# Fitting a Nanobody to the Helical Surface of FlgB

A site where hydrocarbon and charged side chains lie close together poses a double problem: a binder must shield the nonpolar surface from water while leaving each charge either solvated or paired. Such a site occurs on the helices of the target studied here, the flagellar basal body rod protein FlgB from Deltaproteobacteria. Nothing is measured in the laboratory; every structure and every outcome is a computed prediction.

Target sequence: MKTDFTVSVLAKAMNLRLQKHSAIASNLANADTPGFRPRSVSFEESLQQAVERRDTRQLGGLQARIEITDDGVPRLDGNSVSVDKQMAEMTENSTVYSATAEFLRRKLGMIKRVIE

Starting nanobody: QVQLQESGGGLVQPGGSLRLSCAASGSISGIDITGWYRQAPGKQRELVAAIFDDGSTDYADSVKGRFTISRDNAKNTVYLQMNSLKPEDTAVYYCTALSLEYFRLYWGQGTQVTVSS

Residues are numbered sequentially along each chain, not by an antibody scheme. Each mutant is built on and compared with the baseline, the best design so far.

## 1. R104K

With R104K in CDR3, the mutant ranks about level with the baseline and is not kept. Neither arginine nor lysine makes a lasting contact with the target, so the interface has little to gain or lose.

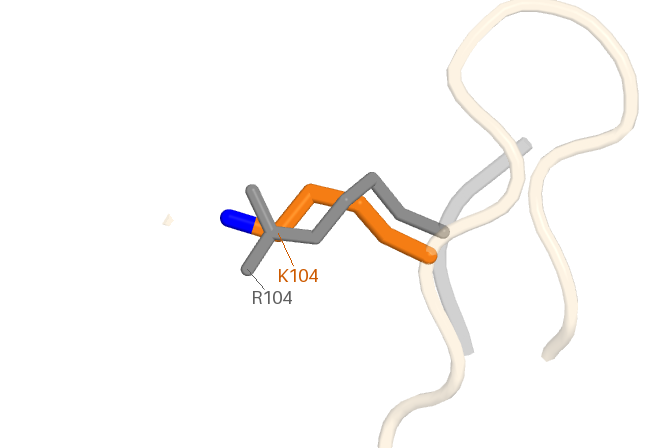
R104K, with the old side chain gray and the new one orange; target residues, otherwise blue, are too distant to appear. Each close-up shows one of several predicted models, with close polar atoms joined by dashes; the text counts only contacts that most of the models share.

## 2. F52G and F103Y

Pairing F52G in CDR2 with F103Y in CDR3 scores far below the baseline. The binder's F52 lies against target F103, K107 and M110, while the binder's own F103 nestles among target A13, R17, L47, V96 and T100. The mutant cannot be placed reliably. Deleting one ring or adding a hydroxyl in largely nonpolar surroundings could each be responsible.

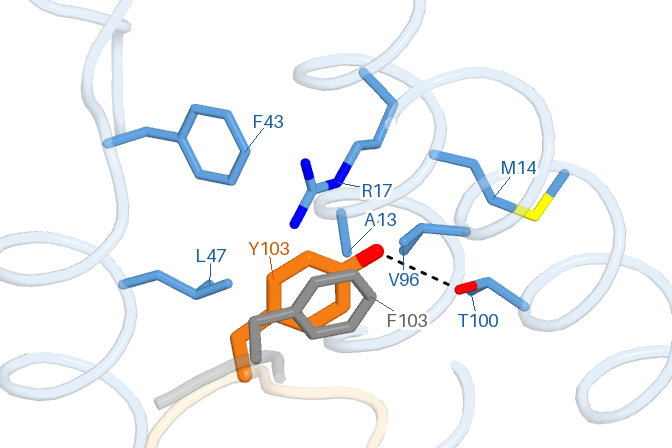
F103Y among target A13, R17, F43, L47, V96 and T100.

## 3. E101Y

The CDR3 replacement E101Y leaves the ranking essentially unchanged and is set aside. Glutamate sits near the like-charged target E52, whereas tyrosine hydrogen-bonds to that residue and rests against target Q48. Contacts lost by binder S56, L100 and Y102 may cancel this apparent gain.

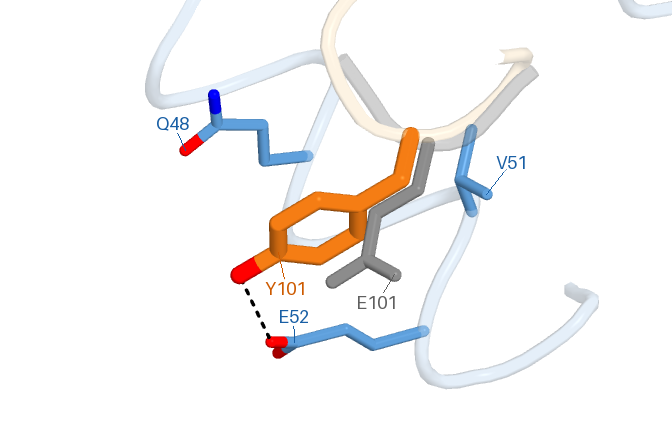
E101Y beside target Q48, V51 and E52.

## 4. I33F and F103V

A mutant carrying I33F in CDR1 and F103V ranks lower. Binder F33 keeps the isoleucine's contacts with target L10 and F103 and adds T6, but valine retains only target L47 from the pocket the ring occupied. An underfilled pocket is plausible, although the two effects cannot be separated.

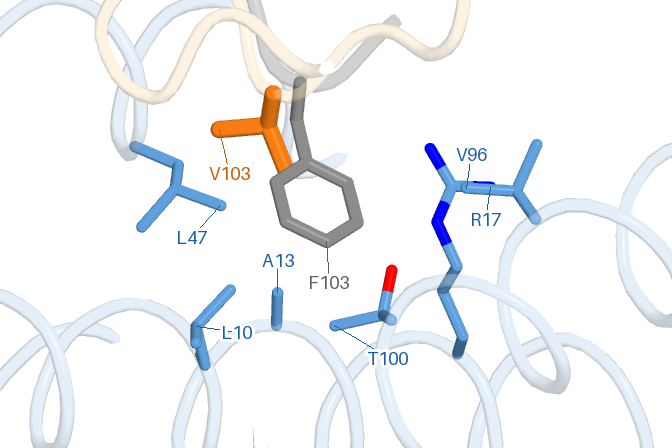
F103V with target L10, A13, R17, L47, V96 and T100.

## 5. F52D and E101K

Together, F52D and E101K rank far lower than the baseline. No dependable pose emerges. Lysine should in principle suit the nearby target E52, so suspicion falls on the aspartate, which puts a small charged group where a ring covered target F103 and M110.

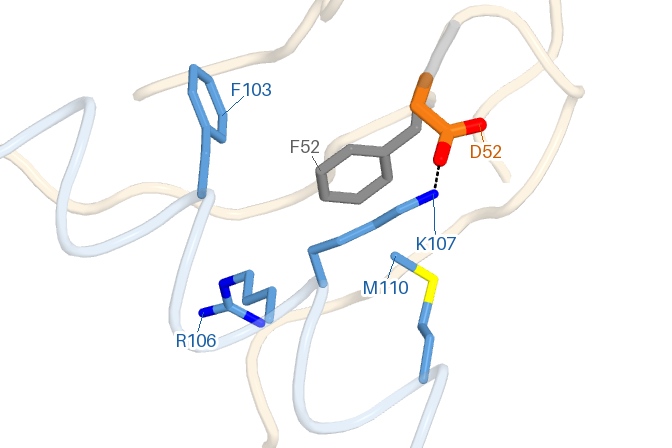
F52D facing target F103, R106, K107 and M110.

## 6. D58R

The CDR2 replacement D58R scores far below the baseline. Aspartate forms salt bridges with target R106 and R113 and touches M110. Reversing its charge presumably turns attraction into repulsion, though the mutant's position on the target is too uncertain to show this.

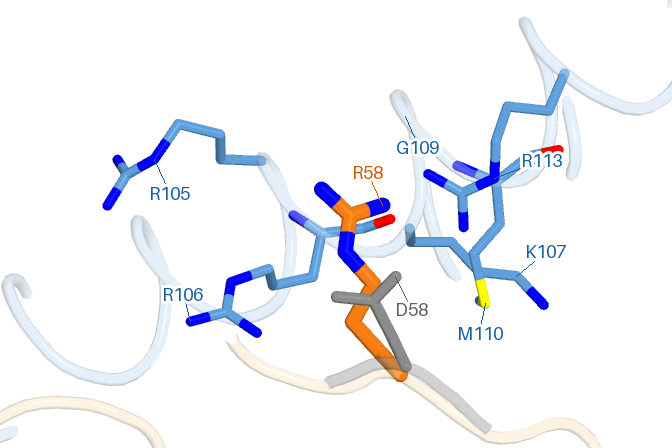
D58R laid onto the baseline pose, near target R106, M110 and R113.

## 7. L100Y and Y102R

With L100Y and Y102R in CDR3, the mutant ranks higher and becomes the baseline. Leucine touched target T6, V9 and L10; tyrosine keeps V9 and reaches F5 and V51. Binder position 102 gives up target Q48 and now only grazes E44. The loop also adjusts, so that binder E101 no longer lies close to the charge of target E52. Either the new nonpolar contacts or the eased repulsion could explain the gain.

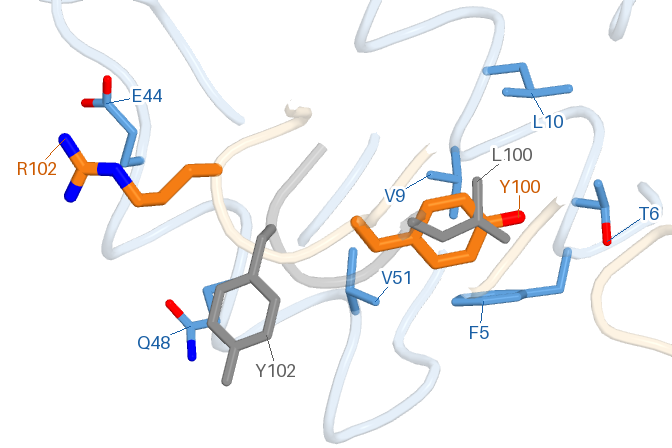
L100Y and Y102R with target F5, V9, E44, Q48 and V51.

## 8. F52Y

F52Y scores on a par with the baseline, so phenylalanine stays. Tyrosine still covers target F103, K107 and M110, exchanges R106 for T6, and hydrogen-bonds to the target backbone at F103 and K107. Those bonds may only repay the cost of taking the hydroxyl out of water.

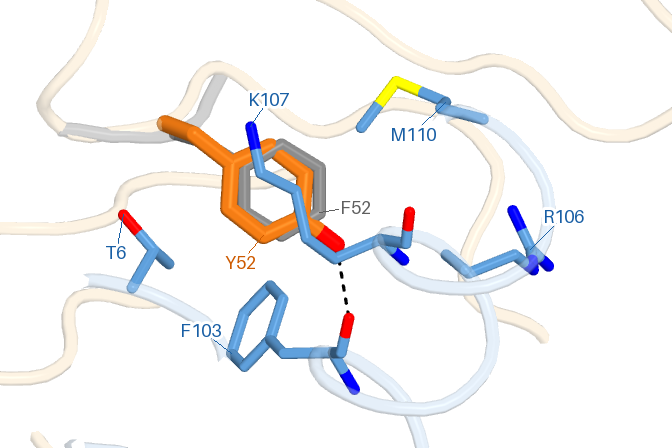
F52Y against target T6, F103, R106, K107 and M110.

## 9. A50Y

The mutant bearing A50Y in CDR2 ranks far lower. Tyrosine touches target F103 just as alanine does, but the binder's framework residue L47 loses its contacts with target E102 and F103 and its backbone hydrogen bond to R106. The bulky ring appears to wedge the framework away.

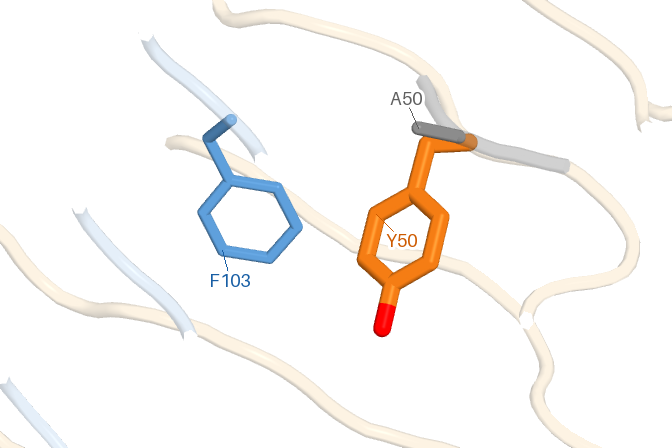
A50Y next to target F103.

## 10. E101R and F103L

Combining E101R with F103L scores above the baseline, and both replacements are carried forward. Where glutamate merely brushed target Q48, arginine lies against it and forms a salt bridge with target E52. Leucine preserves the contacts with target A13 and L47 and the backbone hydrogen bond to R17, while trading V9 for L16 and F43. Complementary charge and a better pocket fit may both contribute.

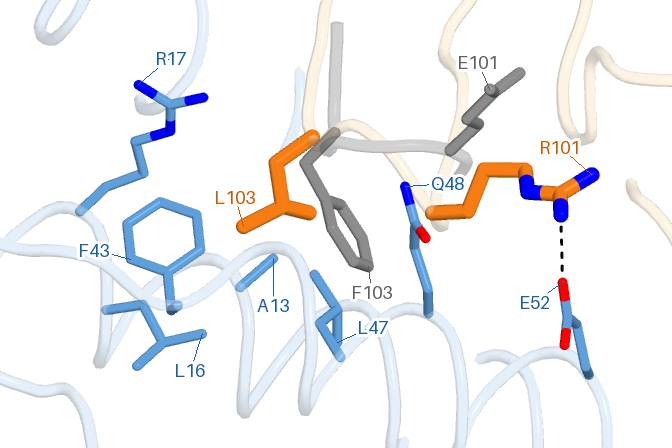
F103L and E101R with target A13, L16, F43, L47, Q48 and E52.

## 11. F52E and R101N

F52E with R101N ranks far lower. The mutant has no trustworthy pose, but its replacements remove both the ring over target F103 and M110 and the charge paired with target E52. Every mutant so far lacking a ring at binder position 52 fares this way, though each carries a second change.

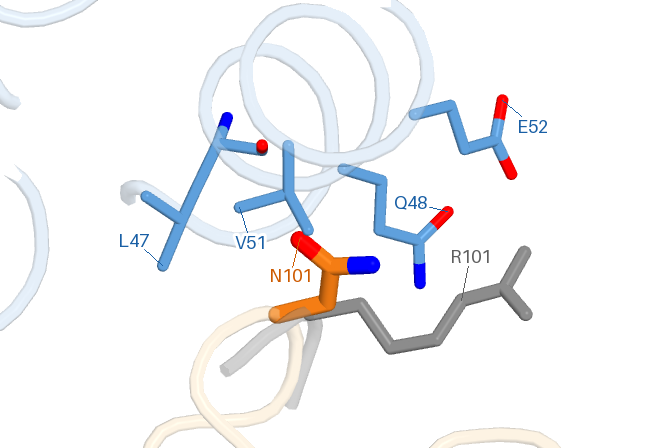
R101N laid onto the baseline pose, near target L47, Q48, V51 and E52.

## 12. A50K and D54E

The CDR2 pair A50K and D54E scores far below the baseline. Beforehand, binder A50 touches target F103, and binder D54 pairs with target K107 close to D4; afterwards the complex is too uncertain to read. Since glutamate preserves the charge, the likelier culprit is lysine, which may crowd the site as tyrosine seems to.

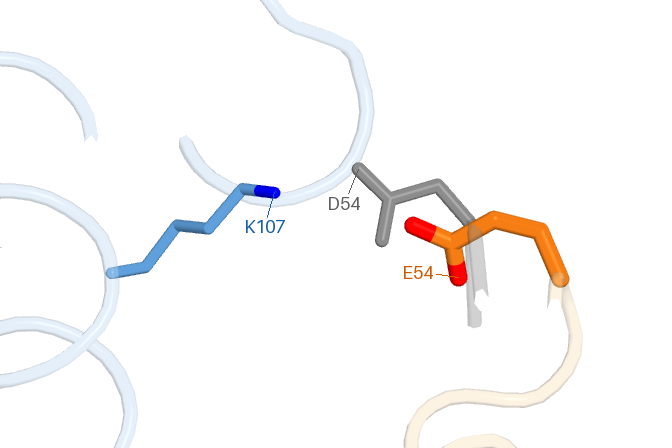
D54E laid onto the baseline pose, beside target K107.

## 13. Y100T and L103M

Introducing Y100T and L103M gives a mutant that ranks lower. Threonine holds target V9 but loses F5 and V51, and methionine gains target T100 at the expense of L16 and F43. A salt bridge that the baseline makes between binder D53 and target R54 also disappears. Reduced nonpolar coverage probably accounts for part of the decline.

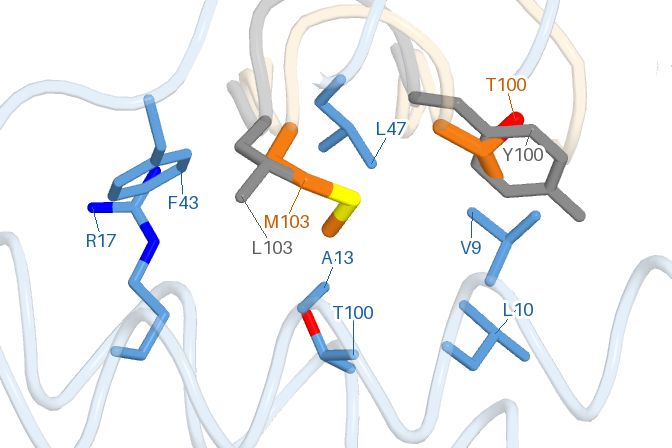
L103M and Y100T with target V9, A13, R17, F43, L47 and T100.

## 14. I33H

On its own, I33H scores far below the baseline. Isoleucine spans target L10 and F103, whereas histidine touches only the latter. Binder L47 and L98 also lose that target ring, and binder D53 parts from target R54. A polar side chain seems to unsettle this whole hydrophobic cluster.

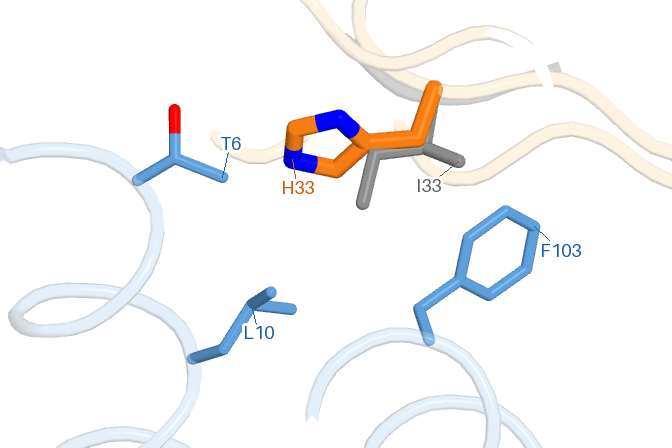
I33H near target T6, L10 and F103.

## 15. L98Y

The CDR3 replacement L98Y ranks higher and enters the baseline. Leucine touches only target F103. Tyrosine keeps that contact, extends to target L10 and T100, and hydrogen-bonds to the threonine. It probably suits this spot because the ring covers nonpolar surface while the hydroxyl finds a partner.

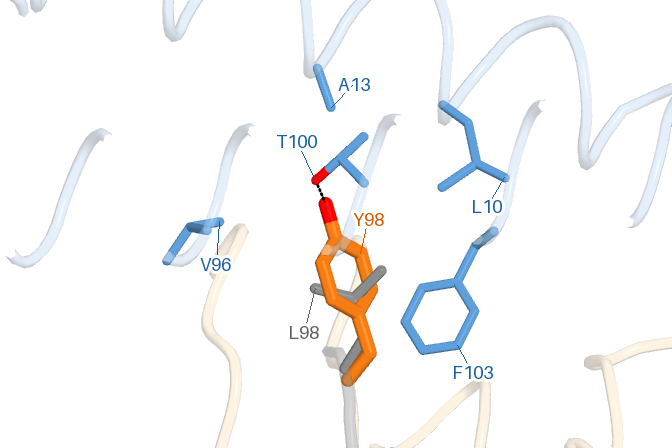
L98Y among target L10, A13, V96, T100 and F103.

## 16. R104K

Made on the present baseline, R104K again scores about level and is not adopted. This time arginine has a salt bridge with target E92, which lysine scarcely reaches. That pairing apparently adds little to predicted binding.

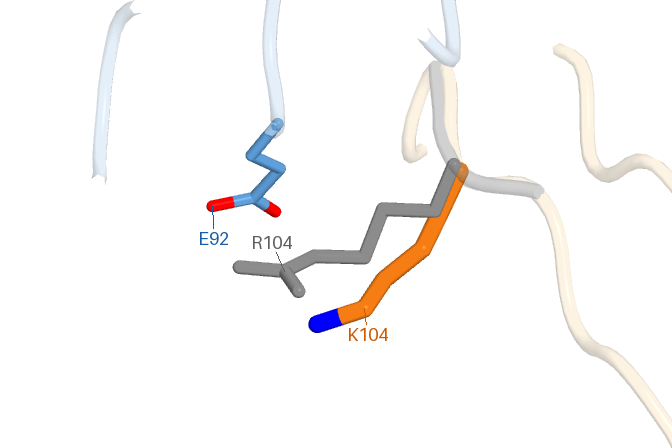
R104K beside target E92.

## 17. D53L and Y100W

With D53L in CDR2 and Y100W, the mutant ranks far lower. Aspartate hydrogen-bonds to target T6 and pairs with R54, while leucine finds no consistent partner. Tryptophan retains target V9 and V51 but swaps F5 for T6, and binder Y98 loses target L10. The missing polar contacts are a reasonable explanation, but the larger ring may share the blame.

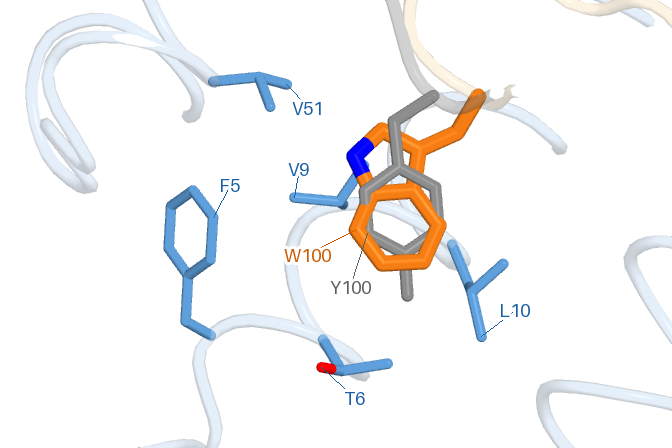
Y100W with target F5, T6, V9, L10 and V51.

## 18. D54T and L103K

D54T alongside L103K scores far below the baseline. Threonine forfeits the salt bridge to target K107, and binder S56 loses its hydrogen bond to the same residue. Lysine keeps the backbone bond to target R17 and still touches F43 and L47, but not A13 or L16. A broken ion pair and a charge in a nonpolar pocket could both be costly.

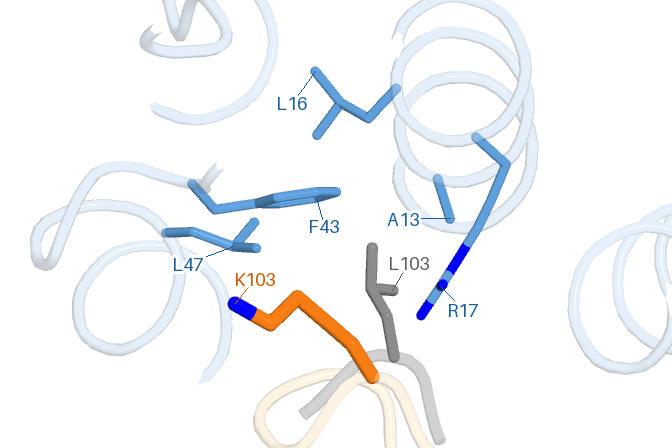
L103K among target A13, L16, R17, F43 and L47.

## The resulting design

The best design is mutant 15, which ranks far higher than the starting nanobody and has a confidently predicted interface. It carries L98Y, L100Y, E101R, Y102R and F103L, all in CDR3.

Final sequence: QVQLQESGGGLVQPGGSLRLSCAASGSISGIDITGWYRQAPGKQRELVAAIFDDGSTDYADSVKGRFTISRDNAKNTVYLQMNSLKPEDTAVYYCTAYSYRRLRLYWGQGTQVTVSS

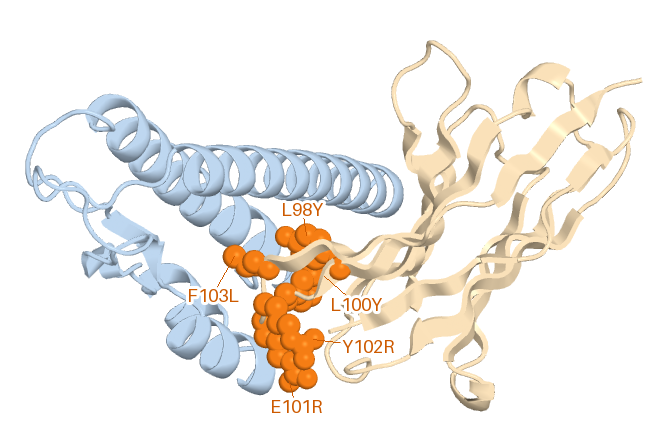
The final complex, with the target pale blue, the binder pale orange and the side chains that differ from the start as orange spheres.

## What FlgB asks of a binder

The predictions favor broad nonpolar coverage by CDR3. This means tyrosine at binder position 98 to reach target L10 and T100, tyrosine at 100 to span target F5, V9 and V51, and leucine at 103 for the pocket lined by target A13, L16, F43 and L47. Only the first is supported by a single replacement. Around target F103, the favored binder residues are nonpolar at 33, small at 50 and aromatic at 52, with framework L47 staying in contact.

Beside these patches, the predictions favor matched charges. Binder D58 faces target R106 and R113. On the less direct evidence of paired replacements, binder D53, D54 and R101 suit target R54, K107 and E52, respectively. Binder position 104 accepts arginine or lysine.

The clearest things to avoid in the binder are positive charge at 58, bulk at 50 and histidine at 33. The double mutants also argue against removing the ring at 52, shortening 100 or 103, or placing a charge in the pocket that 103 fills.